Student: The target is Mycobacterium tuberculosis phosphoheptose isomerase: MCTARTAEEIFVETIAVKTRILNDRVLLEAARAIGDRLIAGYRAGARVFMCGNGGSAADAQHFAAELTGHLIFDRPPLGAEALHANSSHLTAVANDYDYDTVFARALEGSARPGDTLFAISTSGNSMSVLRAAKTARELGVTVVAMTGESGGQLAEFADFLINVPSRDTGRIQESHIVFIHAISEHVEHALFAPRQ

The starting binder is a nanobody: EVQLVESGGGLVQPGRSLTLSCAASGSTSRFYAMGWYRQAPGKQRELVAAILSDYTKYADSVKGRFTISRDNAKNSIYLQMNSLRPEDTALYYCARVILSLERALYWGQGTQVTVSS

This is the structural model for those sequences.
Amino acid sequence: MCTARTAEEIFVETIAVKTRILNDRVLLEAARAIGDRLIAGYRAGARVFMCGNGGSAADAQHFAAELTGHLIFDRPPLGAEALHANSSHLTAVANDYDYDTVFARALEGSARPGDTLFAISTSGNSMSVLRAAKTARELGVTVVAMTGESGGQLAEFADFLINVPSRDTGRIQESHIVFIHAISEHVEHALFAPRQ
Amino acid sequence: EVQLVESGGGLVQPGRSLTLSCAASGSTSRFYAMGWYRQAPGKQRELVAAILSDYTKYADSVKGRFTISRDNAKNSIYLQMNSLRPEDTALYYCARVILSLERALYWGQGTQVTVSS
């Protein structure tokens, strides 16, 4: 029998997932390594791109705002772009080609070797995200995949993987945003901590 | 494209030591997870050791005997193999890995290690 989960049950579940993450040294070290890669990239003039659908599109633009705006310090912007954000591009490419190419085409127009793409898909199987990740590899753009437990097909294209140990989209996205904040804080602190 | 070139394999007696090296072309810098896999005759390829930044992981069968290390300046990784046993006989592959899945993305041609009297 399927009944609606209470808020309490959902909080219990999200705590359980986050506890599994806390006990997963590999995931924690991957997040640190991703942050270090972004720091090196920004020092070399690189940019960061992100893509996803639905709640993962919200995560993508949230992440871009942490970098272009700020999180903790008053500091200069960092170059970042969520690939769904130009709705004219999104609708025109979806109408004239197909939706599966919208992020890949945006990436192709903007990215350079040495840039990084965050490809965000809770299943790891969203075709528009897969196409962007494949294009990123062809362009010499580093791919960070953010997924659920299995990594899906997206893991095949990843240079780095954050695979949240859950199969529930909501629990996965709740943990994705924690990683986004952790990476953003790490990058901001390394580049701009006040003794500079 | 990344090329991984293993070296240091050979024939050694049980109880002796051997150091494997892996030179990487391209950007296999300190940011990426790297590892060593081995494949004994008729067996599946298995992860032996991996390194991600300062984090290291070992198969139970080699803990305390093998040590993985990385020299980021030389873009190289190493596997120090001590107290070698006949069951360590295998073709050893250097690989770039997604460590959370223990999945190799790329690997080299391998270097043979044979442990026998």

Where do they meet?

Tutor: Numbering each chain sequentially, the site joins the target's helical stretch from R25 to A40 with a region around D159 and strand residues F160, L161 and N163. All structures and outcomes here come from comparing predictions, not from measurements.

Student: Does the binder mutation T56K, in CDR2, leave binding intact?

Tutor: Yes, predicted binding improves slightly, making this our best so far, the incumbent. Neither residue holds a lasting target contact, so contacts don't explain the gain.

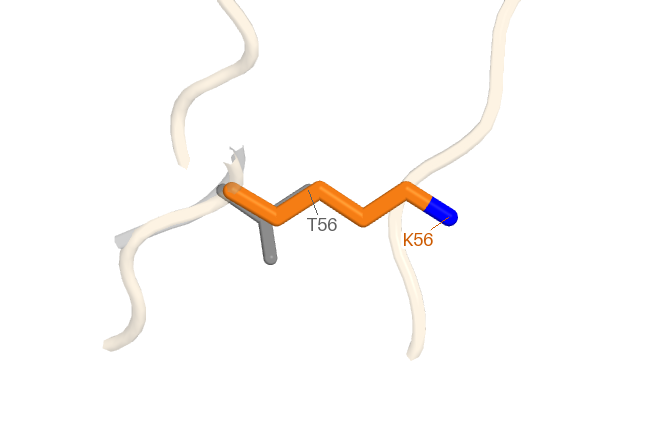
Binder T56K, with no target residue in range; close-ups show old side chains gray, new ones orange and target residues blue. Dashes in these pictures mark polar contacts in a single prediction; the text counts only contacts that most of the models share.

Student: What would you anticipate from Y32K in CDR1?

Tutor: A large predicted decline. The tyrosine rests against target D159 and F160, while the lysine variant has no reliable placement. A flexible, charged chain may suit F160 poorly.

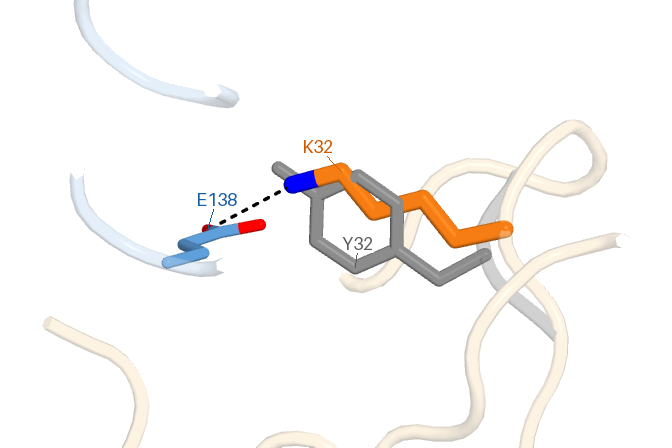
Y32K with target E138, the old binder overlaid on the new pose.

Student: Does F31W, next door, compromise binding relative to the incumbent?

Tutor: Yes, it is predicted to. Both rings lie against target D36, R37, A40 and F160, but binder R96 loses its salt bridge to target D159, among other shifts. The larger ring may displace CDR3.

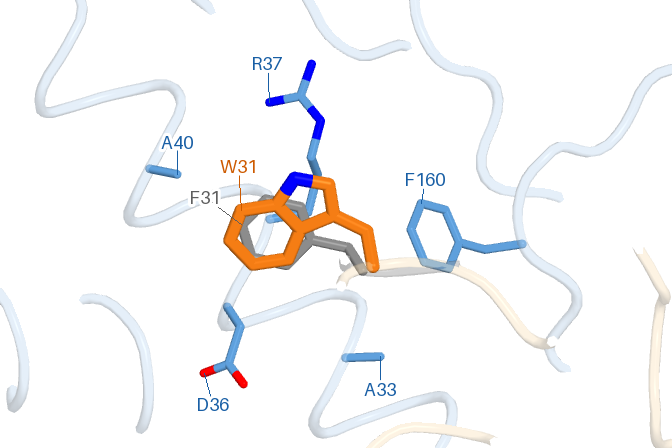
F31W among target D36, R37, A40 and F160.

Student: Does binding survive L101G in CDR3?

Tutor: No, predicted binding falls sharply, and the pose becomes uncertain. Leucine meets target L161, a hydrophobic contact that glycine presumably cannot replace.

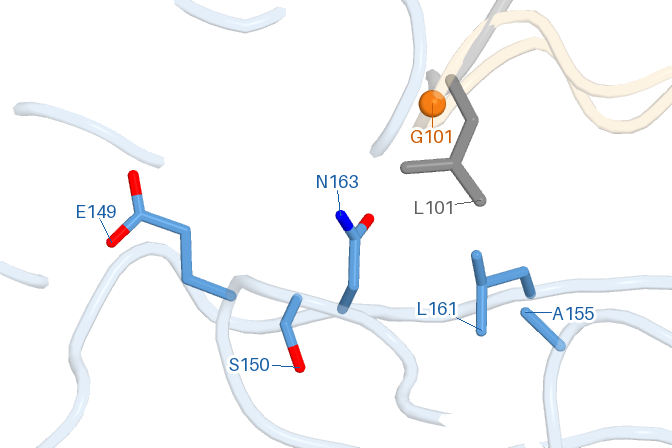
L101G near target L161 and N163.

Student: What should I expect from R30Q in CDR1?

Tutor: Essentially no predicted change, so the incumbent stays. Arginine only grazes target A40 and glutamine has no stable partner, so little seems at stake.

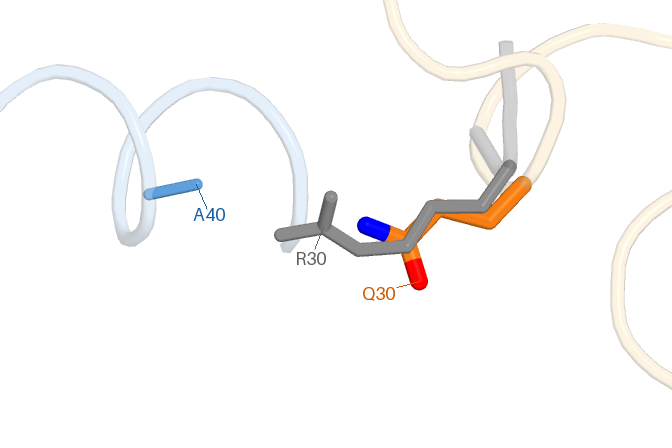
R30Q beside target A40.

Student: Does S53N in CDR2 weaken binding?

Tutor: No, it is a predicted improvement and becomes the incumbent. Serine hydrogen-bonds to target E29. Asparagine bonds to both E29's side chain and its backbone, and leans on target R32, so the longer amide probably fits this helix better.

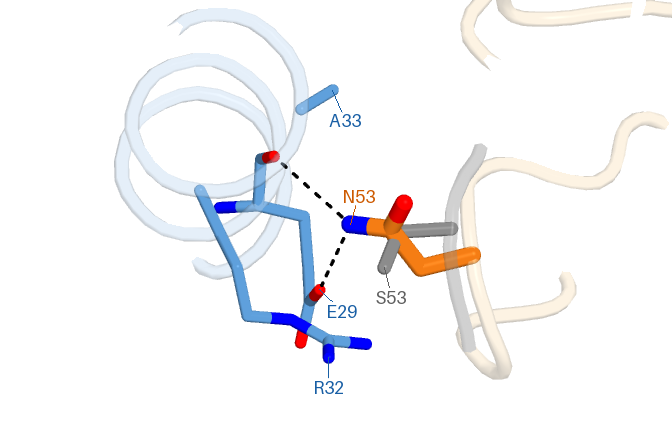
S53N with target E29, R32 and A33.

Student: Do Y32F in CDR1 and R103N in CDR3 together preserve binding?

Tutor: Yes, predicted binding is essentially untouched, and neither is kept. Phenylalanine retains the contacts with target D159 and F160, suggesting the hydroxyl is dispensable. Asparagine gives up only arginine's faint touch on target A155 and E156.

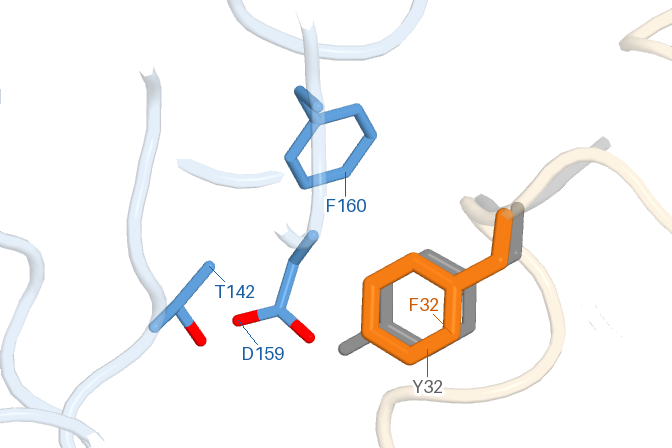
Y32F with target T142, D159 and F160.

Student: If you tried N53D, what would you anticipate?

Tutor: A steep predicted decline, with no dependable pose. Aspartate lacks the amide's hydrogen-bond donor and would bring negative charge toward target E29, which probably repels it.

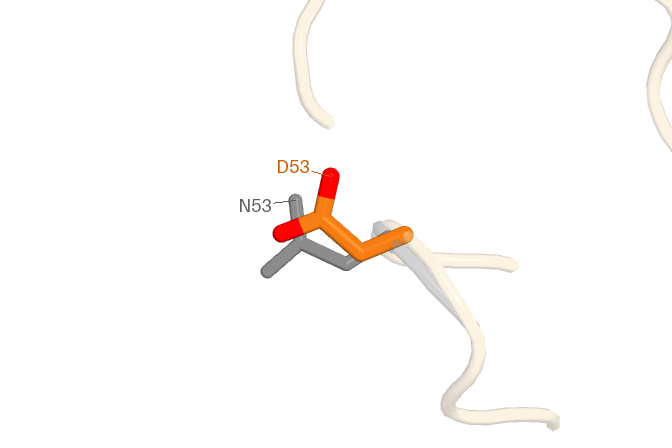
N53D, the old binder overlaid on the new pose, with no target residue in range.

Student: Does L52N in CDR2 compromise binding?

Tutor: Yes, severely in the prediction, which cannot place the binder confidently. Leucine sits against target E29 and A30, where a polar amide may pack poorly.

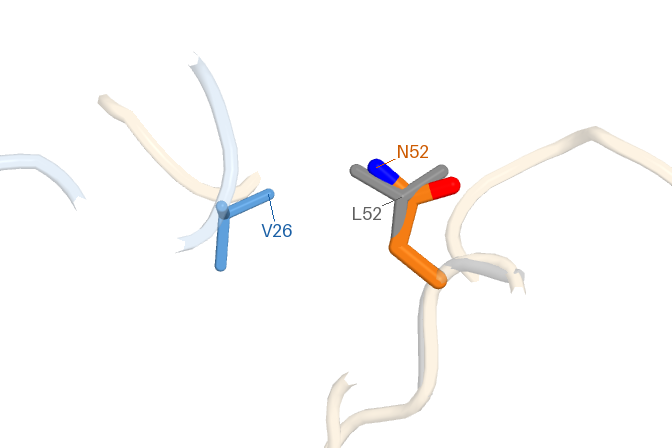
L52N with target V26, the old binder overlaid on the new pose.

Student: Does reverting K56T while adding E102L in CDR3 leave binding intact?

Tutor: Yes, with a slight predicted gain, and the incumbent takes both. Neither position steadily touches the target before or after. Binder R103 gains contact with target E156, but this trial cannot credit either mutation alone.

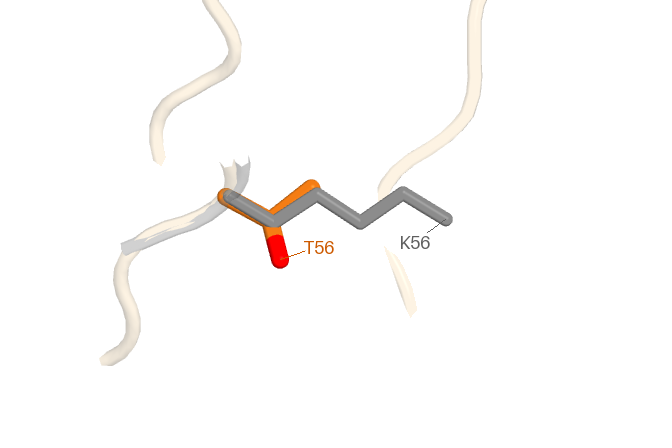
K56T, with no target residue in range.

Student: What would come of S29L in CDR1 plus the reversion L102E?

Tutor: About the same predicted binding, so neither is adopted. Old and new residues alike lack persistent target contacts, though some packing shifts elsewhere.

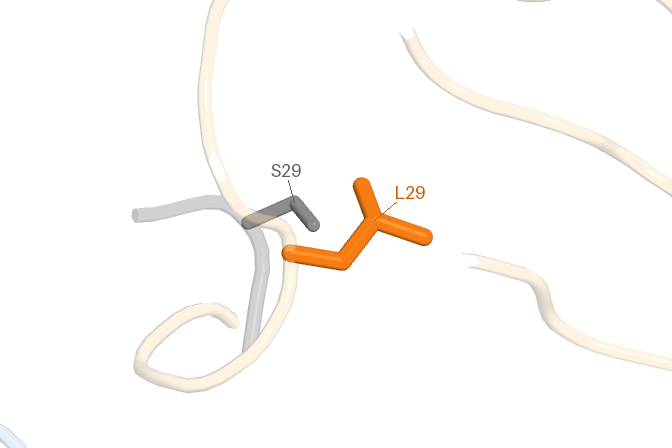
S29L, with no target residue in range.

Student: Does N53Y cost anything against the incumbent?

Tutor: Yes, predicted binding declines. Tyrosine lies along target R32 and A33 and hydrogen-bonds to target D36, but apparently that doesn't repay losing asparagine's bonds to target E29.

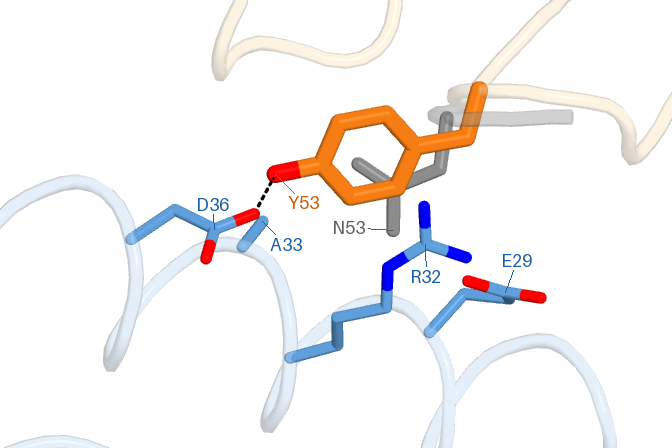
N53Y with target E29, R32, A33 and D36.

Student: Does binding hold up with Y32S?

Tutor: Yes, it is essentially unchanged in the prediction, and the incumbent stays. Serine only brushes target D159 and F160, but binder T28 gains contacts with target T142 and F160, perhaps compensating. So losing the ring cannot by itself explain Y32K.

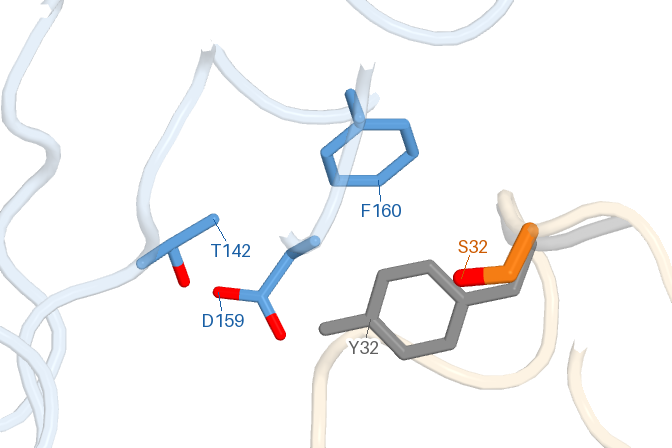
Y32S with target T142, D159 and F160.

Student: What do you expect from T56K combined with L105S in CDR3?

Tutor: A predicted improvement, and both enter the incumbent. Position 56 still has no stable target partner, and serine drops leucine's marginal contact with target A158. The contacts don't explain the gain, and L105S is never tested alone.

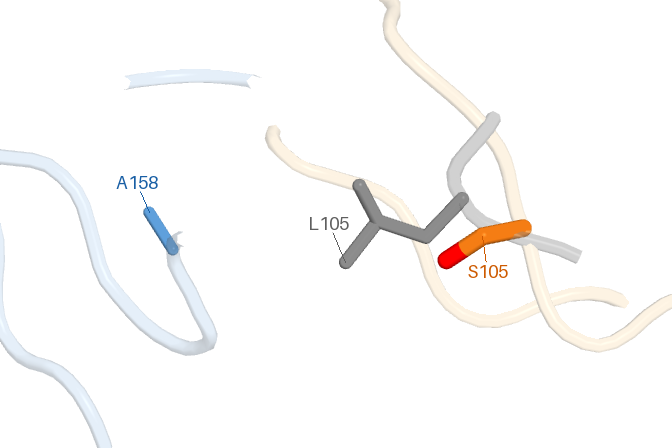
L105S beside target A158.

Student: Does A33G in the binder's CDR1 compromise binding?

Tutor: Yes, it is predicted to bind less well. Neither residue steadily contacts the target, but binder T28 loses its contact with target R37. Glycine may loosen the loop.

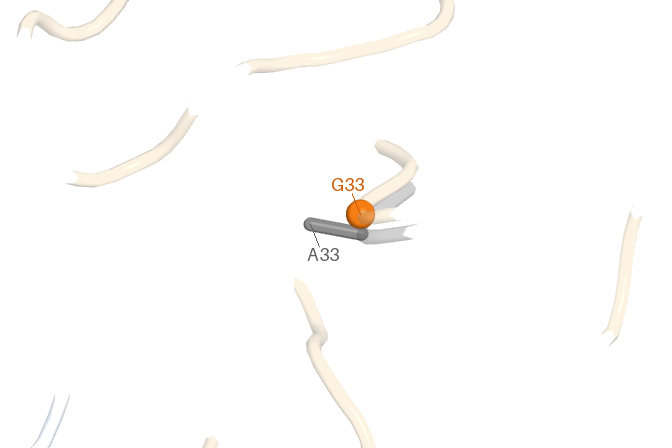
Binder A33G, with no target residue in range.

Student: Do L101H and R103M, both in CDR3, leave binding intact?

Tutor: No, predicted binding is greatly impaired, with no trustworthy pose. In the incumbent, L101 presses on target L161, while R103 skims target A155 and E156. Losing leucine is a plausible cause, given L101G, but this trial doesn't separate the two.

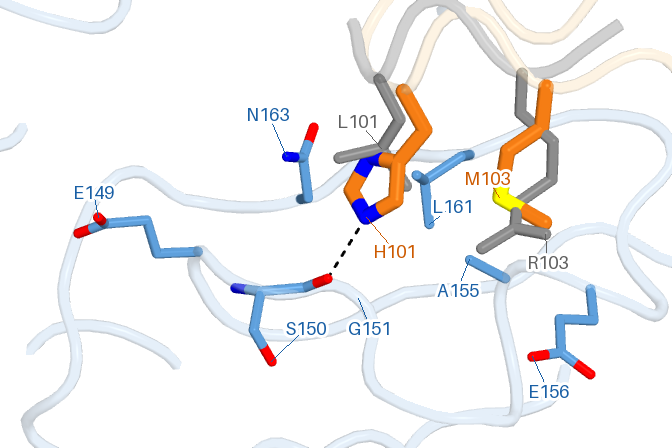
L101H and R103M near target A155, E156, L161 and N163.

Student: What would you anticipate from T28K in CDR1 with S100F in CDR3?

Tutor: A large predicted decline. Threonine contacts target R37, and serine hydrogen-bonds to target N163. The new contacts are unknown: lysine might repel R37, or phenylalanine might crowd N163 while forfeiting the bond.

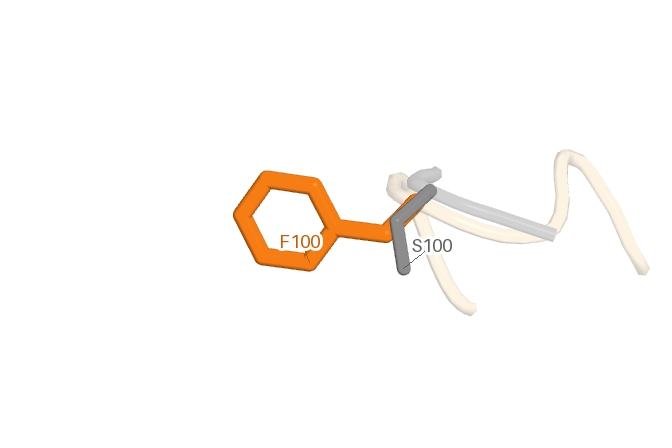
S100F, the old binder overlaid on the new pose, with no target residue in range.

Student: Does N53H set binding back?

Tutor: Yes, the prediction is worse. Histidine hydrogen-bonds to target E29 and R32 and touches target A33, but asparagine's backbone bond disappears, as does binder D54's salt bridge to target R32. Those losses may outweigh the additions.

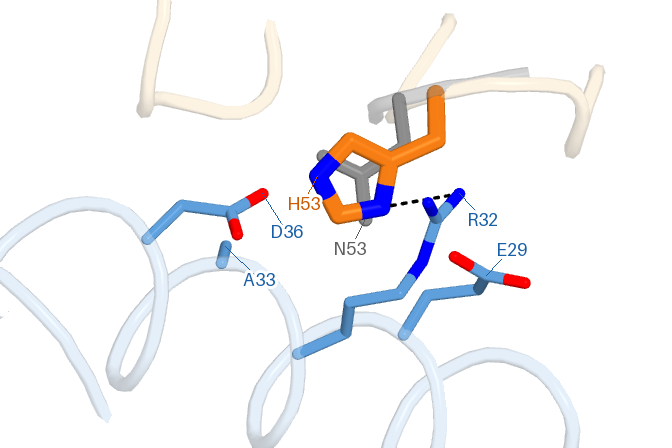
N53H with target E29, R32, A33 and D36.

Student: Does L101G leave binding intact in this incumbent?

Tutor: No, predicted binding again drops steeply, without a settled pose. The intervening mutations apparently cannot substitute for leucine's contact with target L161.

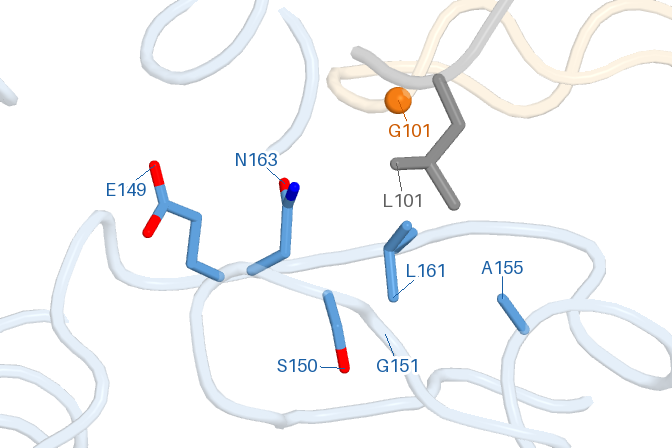
L101G near target A155, L161 and N163.

Student: Which design comes out best overall?

Tutor: The one carrying S53N, T56K, E102L and L105S, predicted to bind far better than the start, with a confidently modelled interface: EVQLVESGGGLVQPGRSLTLSCAASGSTSRFYAMGWYRQAPGKQRELVAAILNDYKKYADSVKGRFTISRDNAKNSIYLQMNSLRPEDTALYYCARVILSLLRASYWGQGTQVTVSS

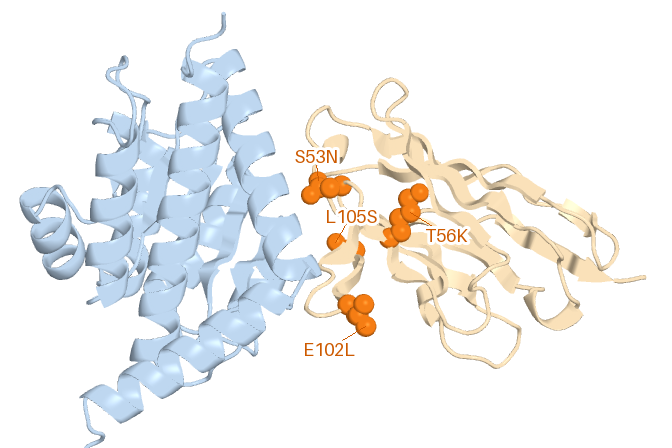
The final complex, with the target pale blue, the binder pale orange and side chains that differ from the start as orange spheres.

Student: So what does this target want from a binder?

Tutor: The predictions favor hydrophobic side chains over the target's strand: binder L101 on L161, I98 on F160 and L161, and F31, in preference to tryptophan, between F160 and the helix. Along that helix, they favor binder L52 against E29, and a compact, neutral amide at 53 that bonds to E29's side chain and backbone.

The modelled interface also keeps salt bridges from binder D54 and R96 to target R32 and D159 respectively, binder S100's bond to target N163, and binder Y55 and L99 against target V26, though no trial isolates these.

Binder position 32 tolerates phenylalanine or serine, and 30 accepts glutamine. The predictions disfavor lysine at 32, glycine at 33 or 101, asparagine at 52, and aspartate, tyrosine or histidine at 53, as well as the pairs L101H with R103M and T28K with S100F.